Eighteen swaps and pairs of swaps on a helical binder for ribosomal protein eL33

The target is eL33, a protein of the large ribosomal subunit, here from Thermoprotei; the chain shown may be one domain of it. The binder is a 92-residue helical miniprotein. Every structure and every verdict below comes from computation, not from an experiment.

Target sequence: MRLEGYIVSFRRGQKRYYPRQVLVELKGVTYKDAHKVIGRKVVWIHPVTGEKFVGRIVKMHGRKGRAIAYFERHLPGQAVGGKVLVS

Starting design: DLELMYPFLANELRDAFRRGESDRVVRDIFREAADLFGEPRFLERLYERAIRAYRRSRSYRELKREFKRVFRDVAREFFGGNHDESFLDRFQ

Modelled complex:
């Protein structure tokens, strides 16, 4: 199953910034779909360079299809608002 | 979710090691893992062994090898030997 979504924000803790963790919103997904989504690959492609950034969905966040994704490399700030594909 | 937890820890430990971060930062990494993945007893035991490898390793290659071994050993202790471990070889 392929899903679309977008990057809402980088995740922050009280004491530090987590540049590899982003909050994503996934189209057509609710908390009930967690078992279908956790572990899936998420991809963001830099719109200028074409560089591919890969991560995984690690945890559902709330009840409305938002999730935490953990990327292999930290994303540039312009990724916020960007489209992601989940496979 | 061992297959998600391992890459998280490996990546965060690599970054900390390359920056020369203190033991406190390593403890914080394991605390964040407990928040994300929920296995606090497993992660506490893992931390006890991982911090020794972190202190002792002279290169990232050594740390990577030692952490992989430690993760495998502790996971077998907590979850038995019948779980899929192929994810350990997929992470580079």
């Amino acid at each position: 199953m392929r899903l679309e979504g977008y990057i809402v924000s980088f995740r922050r803790g009280q004491k530090r910034y987590y540049p590899r963790q982003v909050l994503v919103e996934l189209k057509g997904v609710t908390y009930k779909d967690a078992h279908k989504v956790i572990g899936r690959k998420v991809v963001w492609i830099h719109p200028v360079t074409g560089e591919k950034f890969v991560g995984r969905i690690v945890k559902m966040h709330g009840r409305k299809g938002r999730a935490i994704a953990y990327f292999e490399r930290h994303l540039p700030g312009q990724a916020v608002g960007g489209k992601v594909l989940v496979s | 979710d061992l297959e998600l937890m391992y890459p998280f820890l490996a990546n965060e430990l690599r970054d900390a090691f390359r920056r020369g971060e203190s033991d406190r930062v390593v403890r914080d990494i394991f605390r964040e893992a407990a928040d994300l993945f929920g296995e606090p007893r497993f992660l506490e035991r893992l931390y006890e062994r991982a911090i020794r490898a972190y202190r002792r390793s002279r290169s990232y290659r050594e740390l990577k090898r030692e952490f992989k071994r430690v993760f495998r050993d502790v996971a077998r202790e907590f979850f038995g030997g019948n779980h899929d471990e192929s994810f350990l070889d997929r992470f580079q």

The starting design lays its first two helices against the target. On helix 1, Leu4 packs on target Gly39 and Arg56, Phe8 packs on target Tyr70, and Asn11, Glu12 and Asp15 face target Arg20 and its neighbors. On helix 2, Glu32 pairs with target Arg11 and packs on target Tyr18, the backbone of Asp35 hydrogen-bonds to target Lys59, Leu36 packs on target Ile68, and Phe37 packs on target Val58. This side of the target is rich in arginine and lysine, with greasy patches between the charges. Each trial changes the working design, meaning the best one so far.

Problem 1. In the starting design, the binder's Glu12 on helix 1 forms salt bridges with target Arg16 and Arg20, and it hydrogen-bonds to and packs on target Tyr70. Good or bad for binding: p.Glu12Thr?

Solution. Bad, by prediction, so the starting design remains the working design. The model gives no reliable placement for the variant, so Thr12 has no contacts to read. A likely reason is that threonine carries no charge and cannot pair with the two arginines.

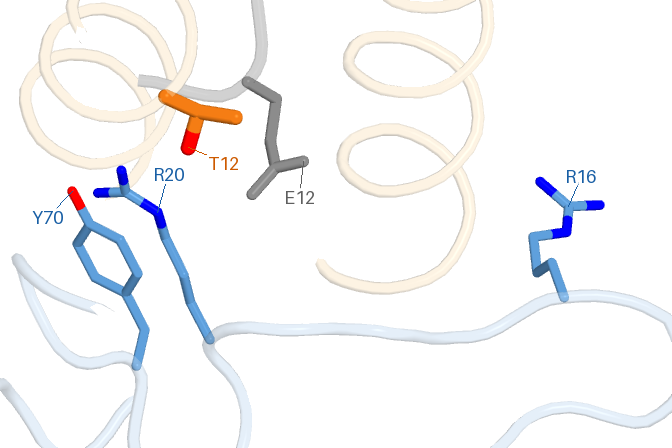
Close-up of p.Glu12Thr with target Arg16, Arg20 and Tyr70; the old side chain is gray, the new one orange and the target's residues blue. Each close-up shows one of several predicted models, with close polar atoms joined by dashes; the description keeps to bonds found in a majority of the models.

Problem 2. Two swaps come together: p.Ile51Val on helix 3 and p.His83Tyr in a loop. Neither old residue has a steady contact with the target. If it isn't too much trouble, could you let me know whether this pair is likely to hurt the interaction with the target?

Solution. No, it is predicted to help, and both swaps are carried forward. Val51 and Tyr83 don't touch the target steadily either. Elsewhere, the binder's Asp15 gains a hydrogen bond to target His74, its Arg19 comes near the like-charged target Arg16, and its Glu32 loses the salt bridge with target Arg11. These mixed changes don't explain the gain, and the trial cannot say which swap matters.

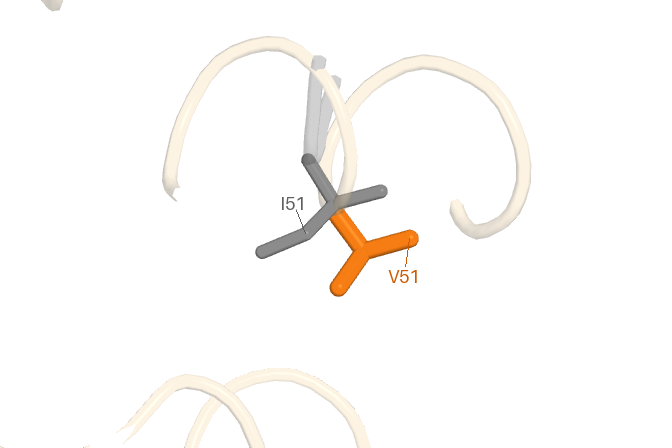
Close-up of p.Ile51Val, with no target residue close enough to be drawn.

Problem 3. The binder's Phe8, on helix 1, packs on target Tyr70. Could I trouble you to assess whether p.Phe8Leu turns this binder into a better or a worse binder?

Solution. A worse binder, the prediction says, and Phe8 stays. Leu8 still packs on Tyr70. Elsewhere, Glu32 regains its salt bridge with target Arg11, while Asp15 loses its hydrogen bond to target His74 and Asp35 loses a salt bridge with target Lys59. Leucine has no aromatic ring, so its contact with the tyrosine is probably poorer.

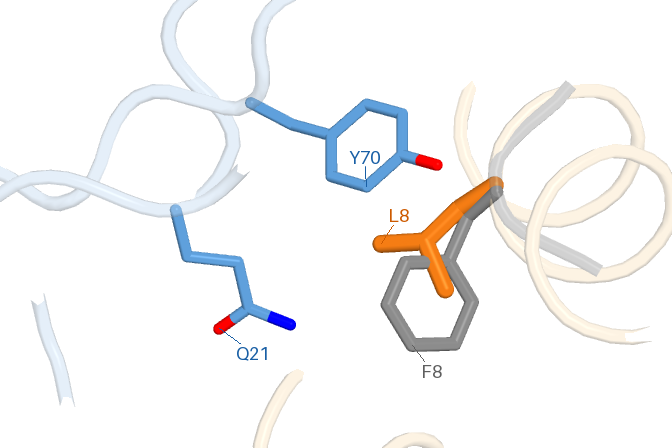
Close-up of p.Phe8Leu with target Gln21 and Tyr70.

Problem 4. In the working design, the binder's Glu12 has a salt bridge with target Arg16 and a hydrogen bond to target Tyr70. Where does the p.Glu12Asn variant land relative to the working design?

Solution. Far below it, according to the model, and Glu12 is kept. No trustworthy placement comes out for the variant, so the new contacts are unknown. Asparagine is polar but neutral, and the loss of negative charge beside the arginines probably matters, as it may for threonine.

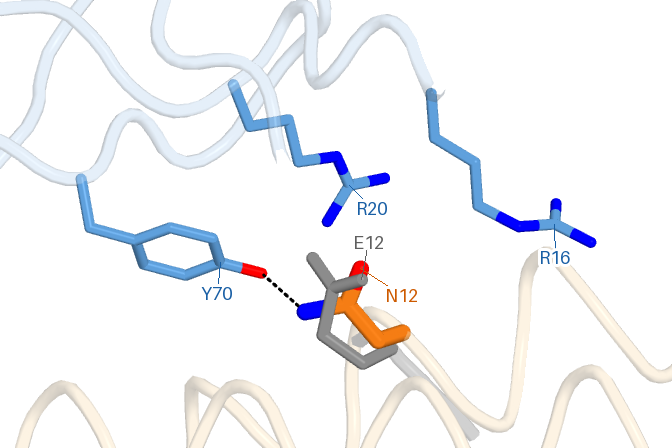
Close-up of p.Glu12Asn with target Arg16, Arg20 and Tyr70.

Problem 5. Two swaps are made together: p.Asp1Asn, in the loop at the start of the chain, and p.Phe8Gln on helix 1. Asp1 has no steady contact with the target, while Phe8 packs on target Tyr70. What is the net effect on binding when the working design is altered this way?

Solution. A net loss in predicted binding, so neither swap is kept. The pose is too uncertain to show what Asn1 or Gln8 touches. The pair can't be separated here, but glutamine would put a polar, non-aromatic chain where a ring packs, which may be part of the cost.

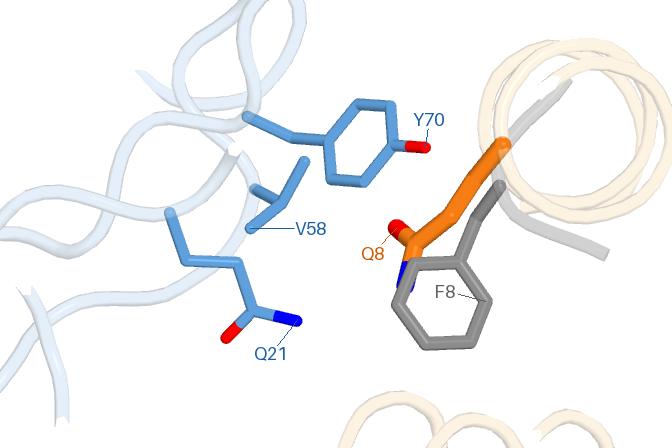
Close-up of p.Phe8Gln with target Gln21, Val58 and Tyr70.

Problem 6. Two neighbors on helix 2 change at once: p.Leu36Tyr and p.Phe37Leu. Leu36 packs on target Ile68, and Phe37 packs on target Val58. If both swaps were made, would you call the result a stronger or weaker binder?

Solution. Weaker, as modelled, and the working design is unchanged. The variant has no dependable pose, so its contacts can't be listed. The pair puts a larger, more polar residue at 36 and a smaller one without a ring at 37; either or both could be to blame.

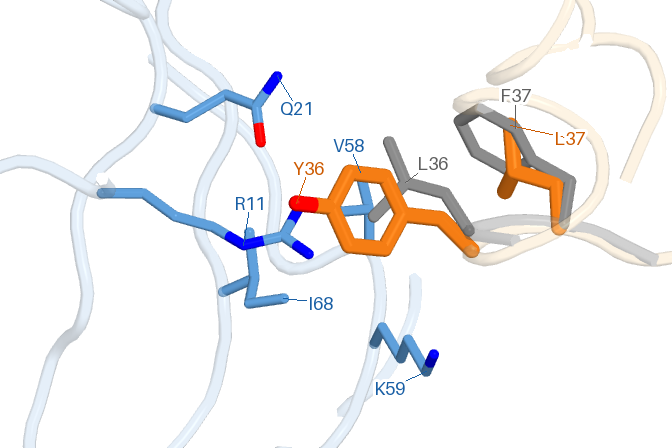
Close-up of p.Leu36Tyr and p.Phe37Leu, the variant laid onto the earlier design's pose, with target Arg11, Gln21, Val58, Lys59 and Ile68.

Problem 7. The binder's Leu36, on helix 2, packs on target Ile68. Good or bad for binding: p.Leu36Phe?

Solution. Bad, and the predicted drop is large, so Leu36 stays. Again the model settles on no clear placement. Phenylalanine is as greasy as leucine but bulkier, so the likely trouble is size.

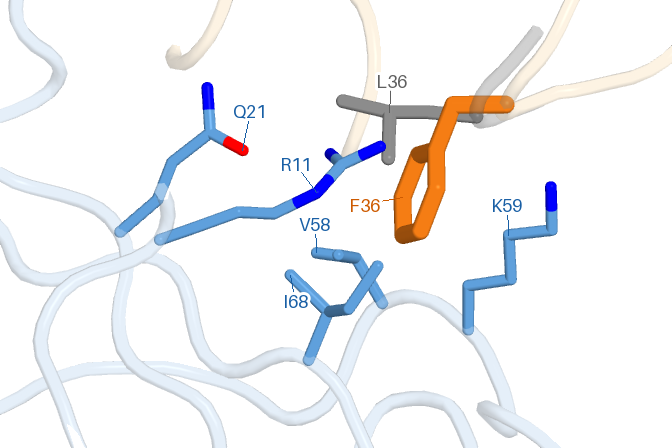
Close-up of p.Leu36Phe, the variant laid onto the earlier design's pose, with target Arg11, Gln21, Val58, Lys59 and Ile68.

Problem 8. The binder's Leu4, near the start of helix 1, packs on target Gly39 and Arg56. If it isn't too much trouble, could you let me know whether p.Leu4Ala is likely to hurt the interaction with the target?

Solution. Yes, it likely hurts it, and by a wide margin; Leu4 is kept. The variant's position is unclear, so no contact can be assigned to Ala4. Alanine is much smaller, and probably leaves too little surface to pack on the target.

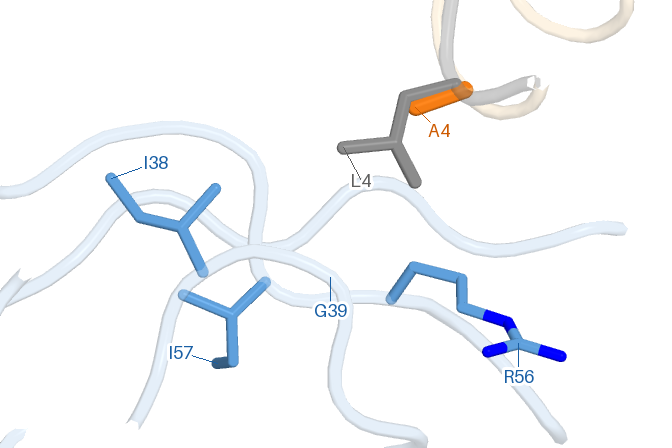
Close-up of p.Leu4Ala, the variant laid onto the earlier design's pose, with target Ile38, Gly39, Arg56 and Ile57.

Problem 9. The binder's Asp15, on helix 1, has a salt bridge with target Arg20 and a hydrogen bond to target His74. Could I trouble you to assess whether p.Asp15His turns this binder into a better or a worse binder?

Solution. A better binder, by prediction, and His15 joins the working design. It packs on Arg20 and hydrogen-bonds to the backbone of target Glu72. Nearby, Asn11 gains hydrogen bonds to target Tyr70 and to the backbone of Glu72 and packs on Glu72, but no longer packs on Arg20. Leu4 stops packing on target Arg56, and Glu12 loses its salt bridge with target Arg16. One plausible reason for the gain is that histidine removes a negative charge close to Glu72.

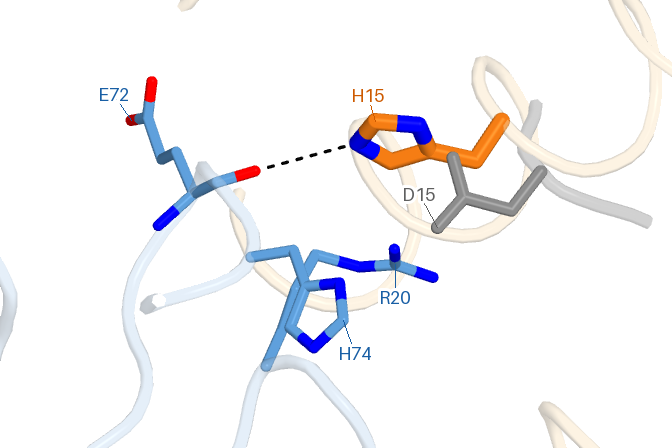
Close-up of p.Asp15His with target Arg20, Glu72 and His74.

Problem 10. The binder's Phe37, on helix 2, packs on target Val58. Where does the p.Phe37Val variant land relative to the working design?

Solution. Below it, the model suggests, so Phe37 stays. The binder now sits differently on the target, and Val37 only grazes target Arg2 and Leu85. Valine is smaller and has no ring, so it probably anchors this part of the helix less well.

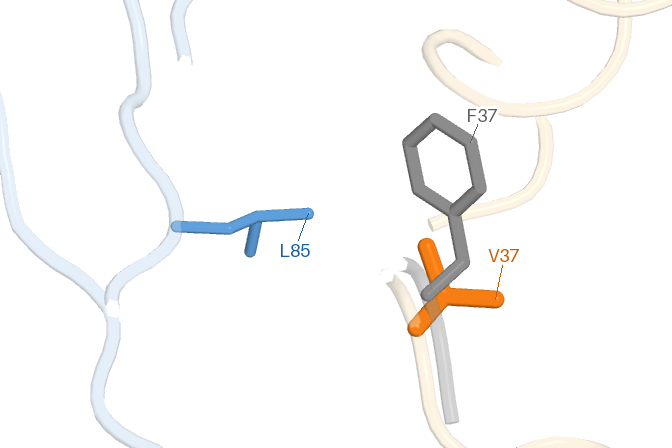
Close-up of p.Phe37Val, the old binder laid onto the new pose, with target Leu85.

Problem 11. The same Phe37, still packed on target Val58, is changed to an aromatic residue of similar shape. What is the net effect on binding when the working design is altered to give the p.Phe37Tyr variant?

Solution. A net loss in predicted binding, and a large one; the swap is dropped. No confident placement emerges, so Tyr37's contacts are unknown. Tyrosine keeps the ring but adds a polar hydroxyl, which may sit poorly against a greasy valine.

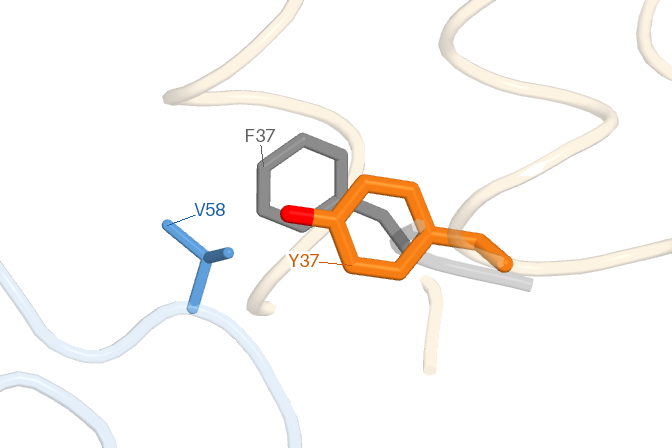
Close-up of p.Phe37Tyr with target Val58.

Problem 12. The binder's Glu32, on helix 2, packs on target Tyr18 and hydrogen-bonds to target Gln21. If p.Glu32Gln were made, would you call the result a stronger or weaker binder?

Solution. Much stronger, as predicted, and Gln32 is carried forward. It packs on the same Tyr18 and keeps the hydrogen bond to Gln21. The swap removes a negative charge while keeping nearly the same shape, but the listed contacts are identical and don't explain so large a gain.

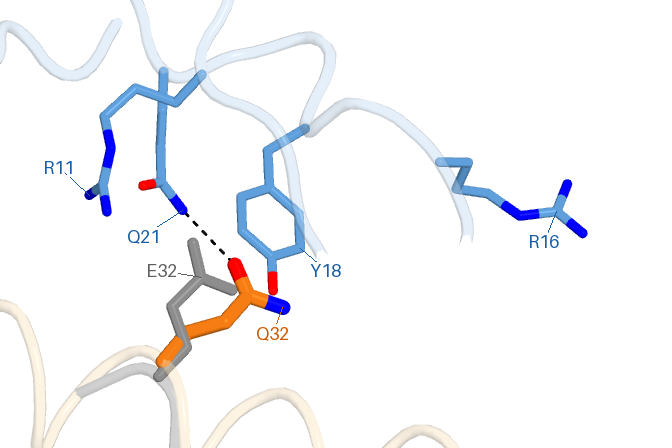
Close-up of p.Glu32Gln with target Arg11, Arg16, Tyr18 and Gln21.

Problem 13. Two swaps come together: p.His15Trp on helix 1 and p.Arg24Tyr on helix 2. His15 packs on target Arg20 and hydrogen-bonds to the backbone of target Glu72; Arg24 lies near the like-charged target Lys15. Good or bad for binding: this pair?

Solution. Neither good nor bad, by prediction, and the working design keeps His15 and Arg24. Trp15 packs on Arg20 and target His74 and still bonds to the backbone of Glu72. Tyr24 makes only slight contact with target Gln14 and Lys15, and the binder's Asp28 gains a hydrogen bond to target Tyr18. Tryptophan, also aromatic and able to hydrogen-bond, probably does much the same job as histidine, though the pair could hide opposing effects.

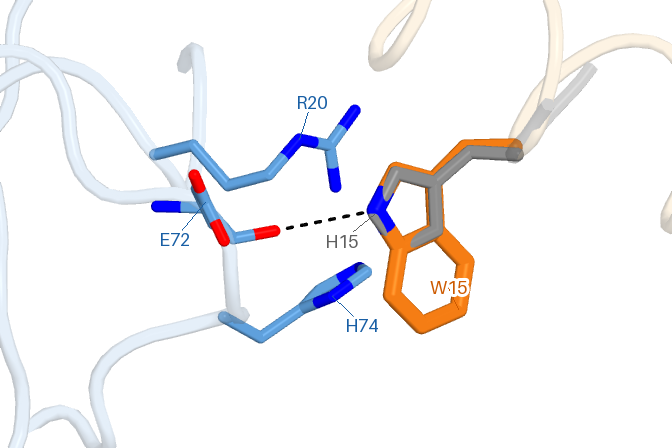
Close-up of p.His15Trp with target Arg20, Glu72 and His74.

Problem 14. In the working design, the binder's Leu36 packs on target Ile68. If it isn't too much trouble, could you let me know whether p.Leu36Tyr, this time alone, is likely to hurt the interaction with the target?

Solution. Yes, it likely hurts it badly, and Leu36 is retained. The binder shifts to a different pose, where Tyr36 packs on target Val43 and Lys52 and hydrogen-bonds to Lys52. Tyrosine is probably too large, too polar or both for leucine's place beside Ile68.

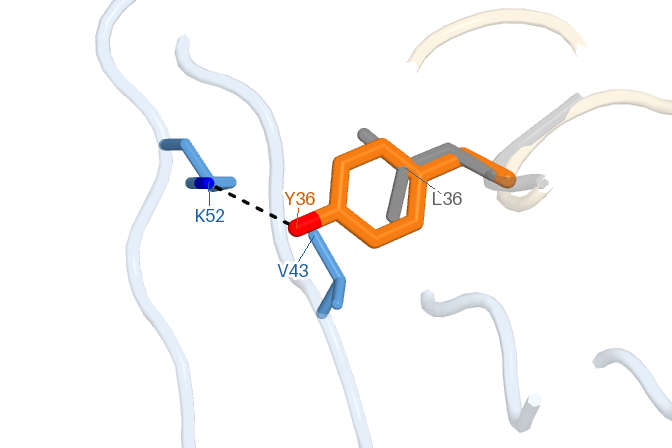
Close-up of p.Leu36Tyr, the old binder laid onto the new pose, with target Val43 and Lys52.

Problem 15. Two swaps are made at once: p.Asn11Ile on helix 1 and p.Gln32Glu on helix 2. Asn11 hydrogen-bonds to target Tyr70 and to the backbone of target Glu72; Gln32 packs on target Tyr18 and hydrogen-bonds to target Gln21. Could I trouble you to assess whether the pair turns this binder into a better or a worse binder?

Solution. A much worse binder, the prediction says, so both swaps are rejected. Ile11 packs on Tyr70 and Glu72 but makes no hydrogen bond, while Glu32 keeps the contacts of Gln32. Isoleucine's side chain cannot hydrogen-bond, which may contribute, but the second swap also undoes an earlier gain, so the blame can't be divided.

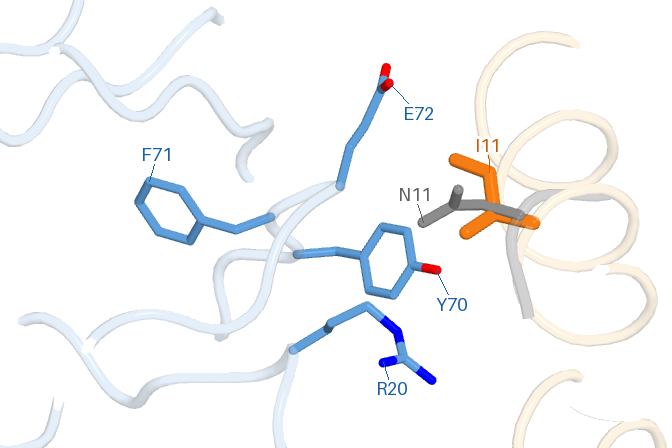
Close-up of p.Asn11Ile with target Arg20, Tyr70, Phe71 and Glu72.

Problem 16. The binder's Leu36 packs on target Ile68, as before. Where does the p.Leu36Ala variant land relative to the working design?

Solution. Far below it, in the model's estimate, and Leu36 remains. The variant's placement is not reliable enough to give contacts. Alanine is greasy but small, so it probably fills too little of the space beside Ile68.

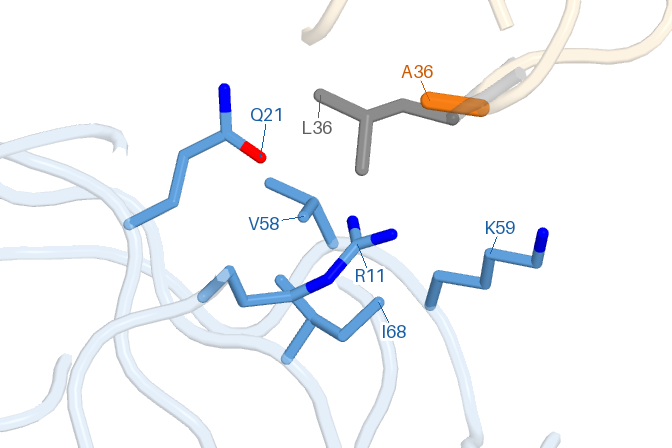
Close-up of p.Leu36Ala, the variant laid onto the earlier design's pose, with target Arg11, Gln21, Val58, Lys59 and Ile68.

Problem 17. The binder's Asn11, on helix 1, hydrogen-bonds to target Tyr70 and to the backbone of target Glu72. What is the net effect on binding when the working design is altered to give the p.Asn11Phe variant?

Solution. A net loss in predicted binding, so Asn11 stays. Phe11 packs on Tyr70 and Glu72, but both hydrogen bonds are gone. The added packing probably doesn't repay that loss.

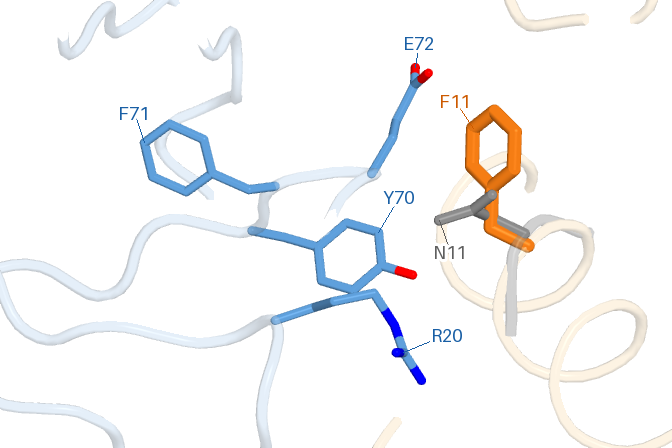
Close-up of p.Asn11Phe with target Arg20, Tyr70, Phe71 and Glu72.

Problem 18. The binder's Phe37 packs on target Val58. An earlier swap returns, now in a design that carries Gln32. If p.Phe37Tyr were made, would you call the result a stronger or weaker binder?

Solution. Weaker, by prediction, and Phe37 is kept. This time the pose is clear, and Tyr37 still packs on Val58. With that contact retained, the added polar hydroxyl is the likeliest cost.

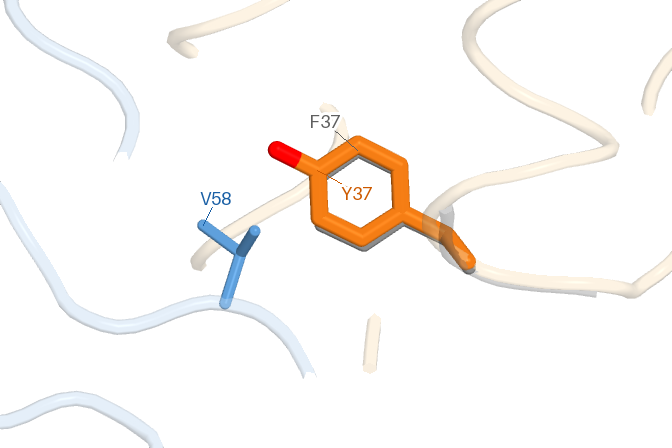
Close-up of p.Phe37Tyr with target Val58.

The best design is therefore the one that enters this last trial. It differs from the start by p.Asp15His, p.Glu32Gln, p.Ile51Val and p.His83Tyr, and it is predicted to bind far better.

Final design: DLELMYPFLANELRHAFRRGESDRVVRDIFRQAADLFGEPRFLERLYERAVRAYRRSRSYRELKREFKRVFRDVAREFFGGNYDESFLDRFQ

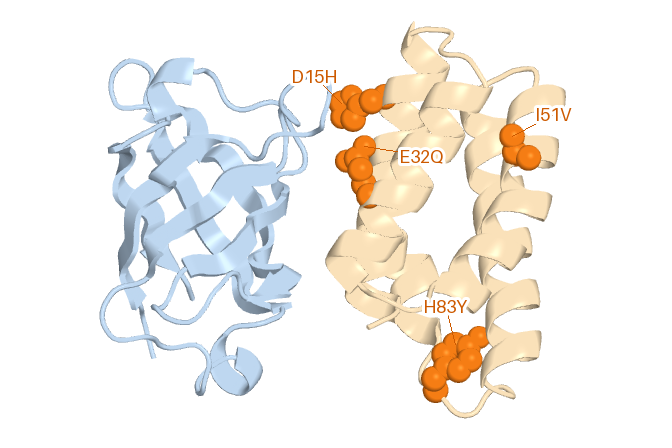
The whole final complex, with the target pale blue, the binder pale orange and the side chains that differ from the start shown as orange spheres.

What does this target want from a binder? The predictions favor greasy side chains of the right size at three helix positions. Leucine at 36, beside target Ile68, is the most demanding: alanine, phenylalanine and tyrosine each fall far behind. Leucine at 4, by target Gly39, should not shrink to alanine. Phenylalanine at 37, on target Val58, outdoes valine and tyrosine, so both the ring and its lack of a polar group seem to count. Phenylalanine at 8, on target Tyr70, is preferred to leucine, and probably to glutamine, though that swap came with another.

Around these anchors, the predictions favor polar groups matched to their neighbors. Position 12 wants a negative charge near target Arg16 and Arg20; neutral threonine and asparagine both lose. Position 11 wants a side chain that hydrogen-bonds to target Tyr70 and the backbone of Glu72, not a purely greasy one. Position 15 favors histidine over aspartate, and tryptophan may serve equally well. Position 32 favors glutamine over glutamate, for reasons the contacts leave open, so a negative charge is not welcome everywhere on this basic surface. Asp35, which in the final model pairs with target Arg11 and Lys59, is never swapped, so its importance is untested. The gain from Val51 and Tyr83 is a reminder that residues away from the interface can also shift a prediction.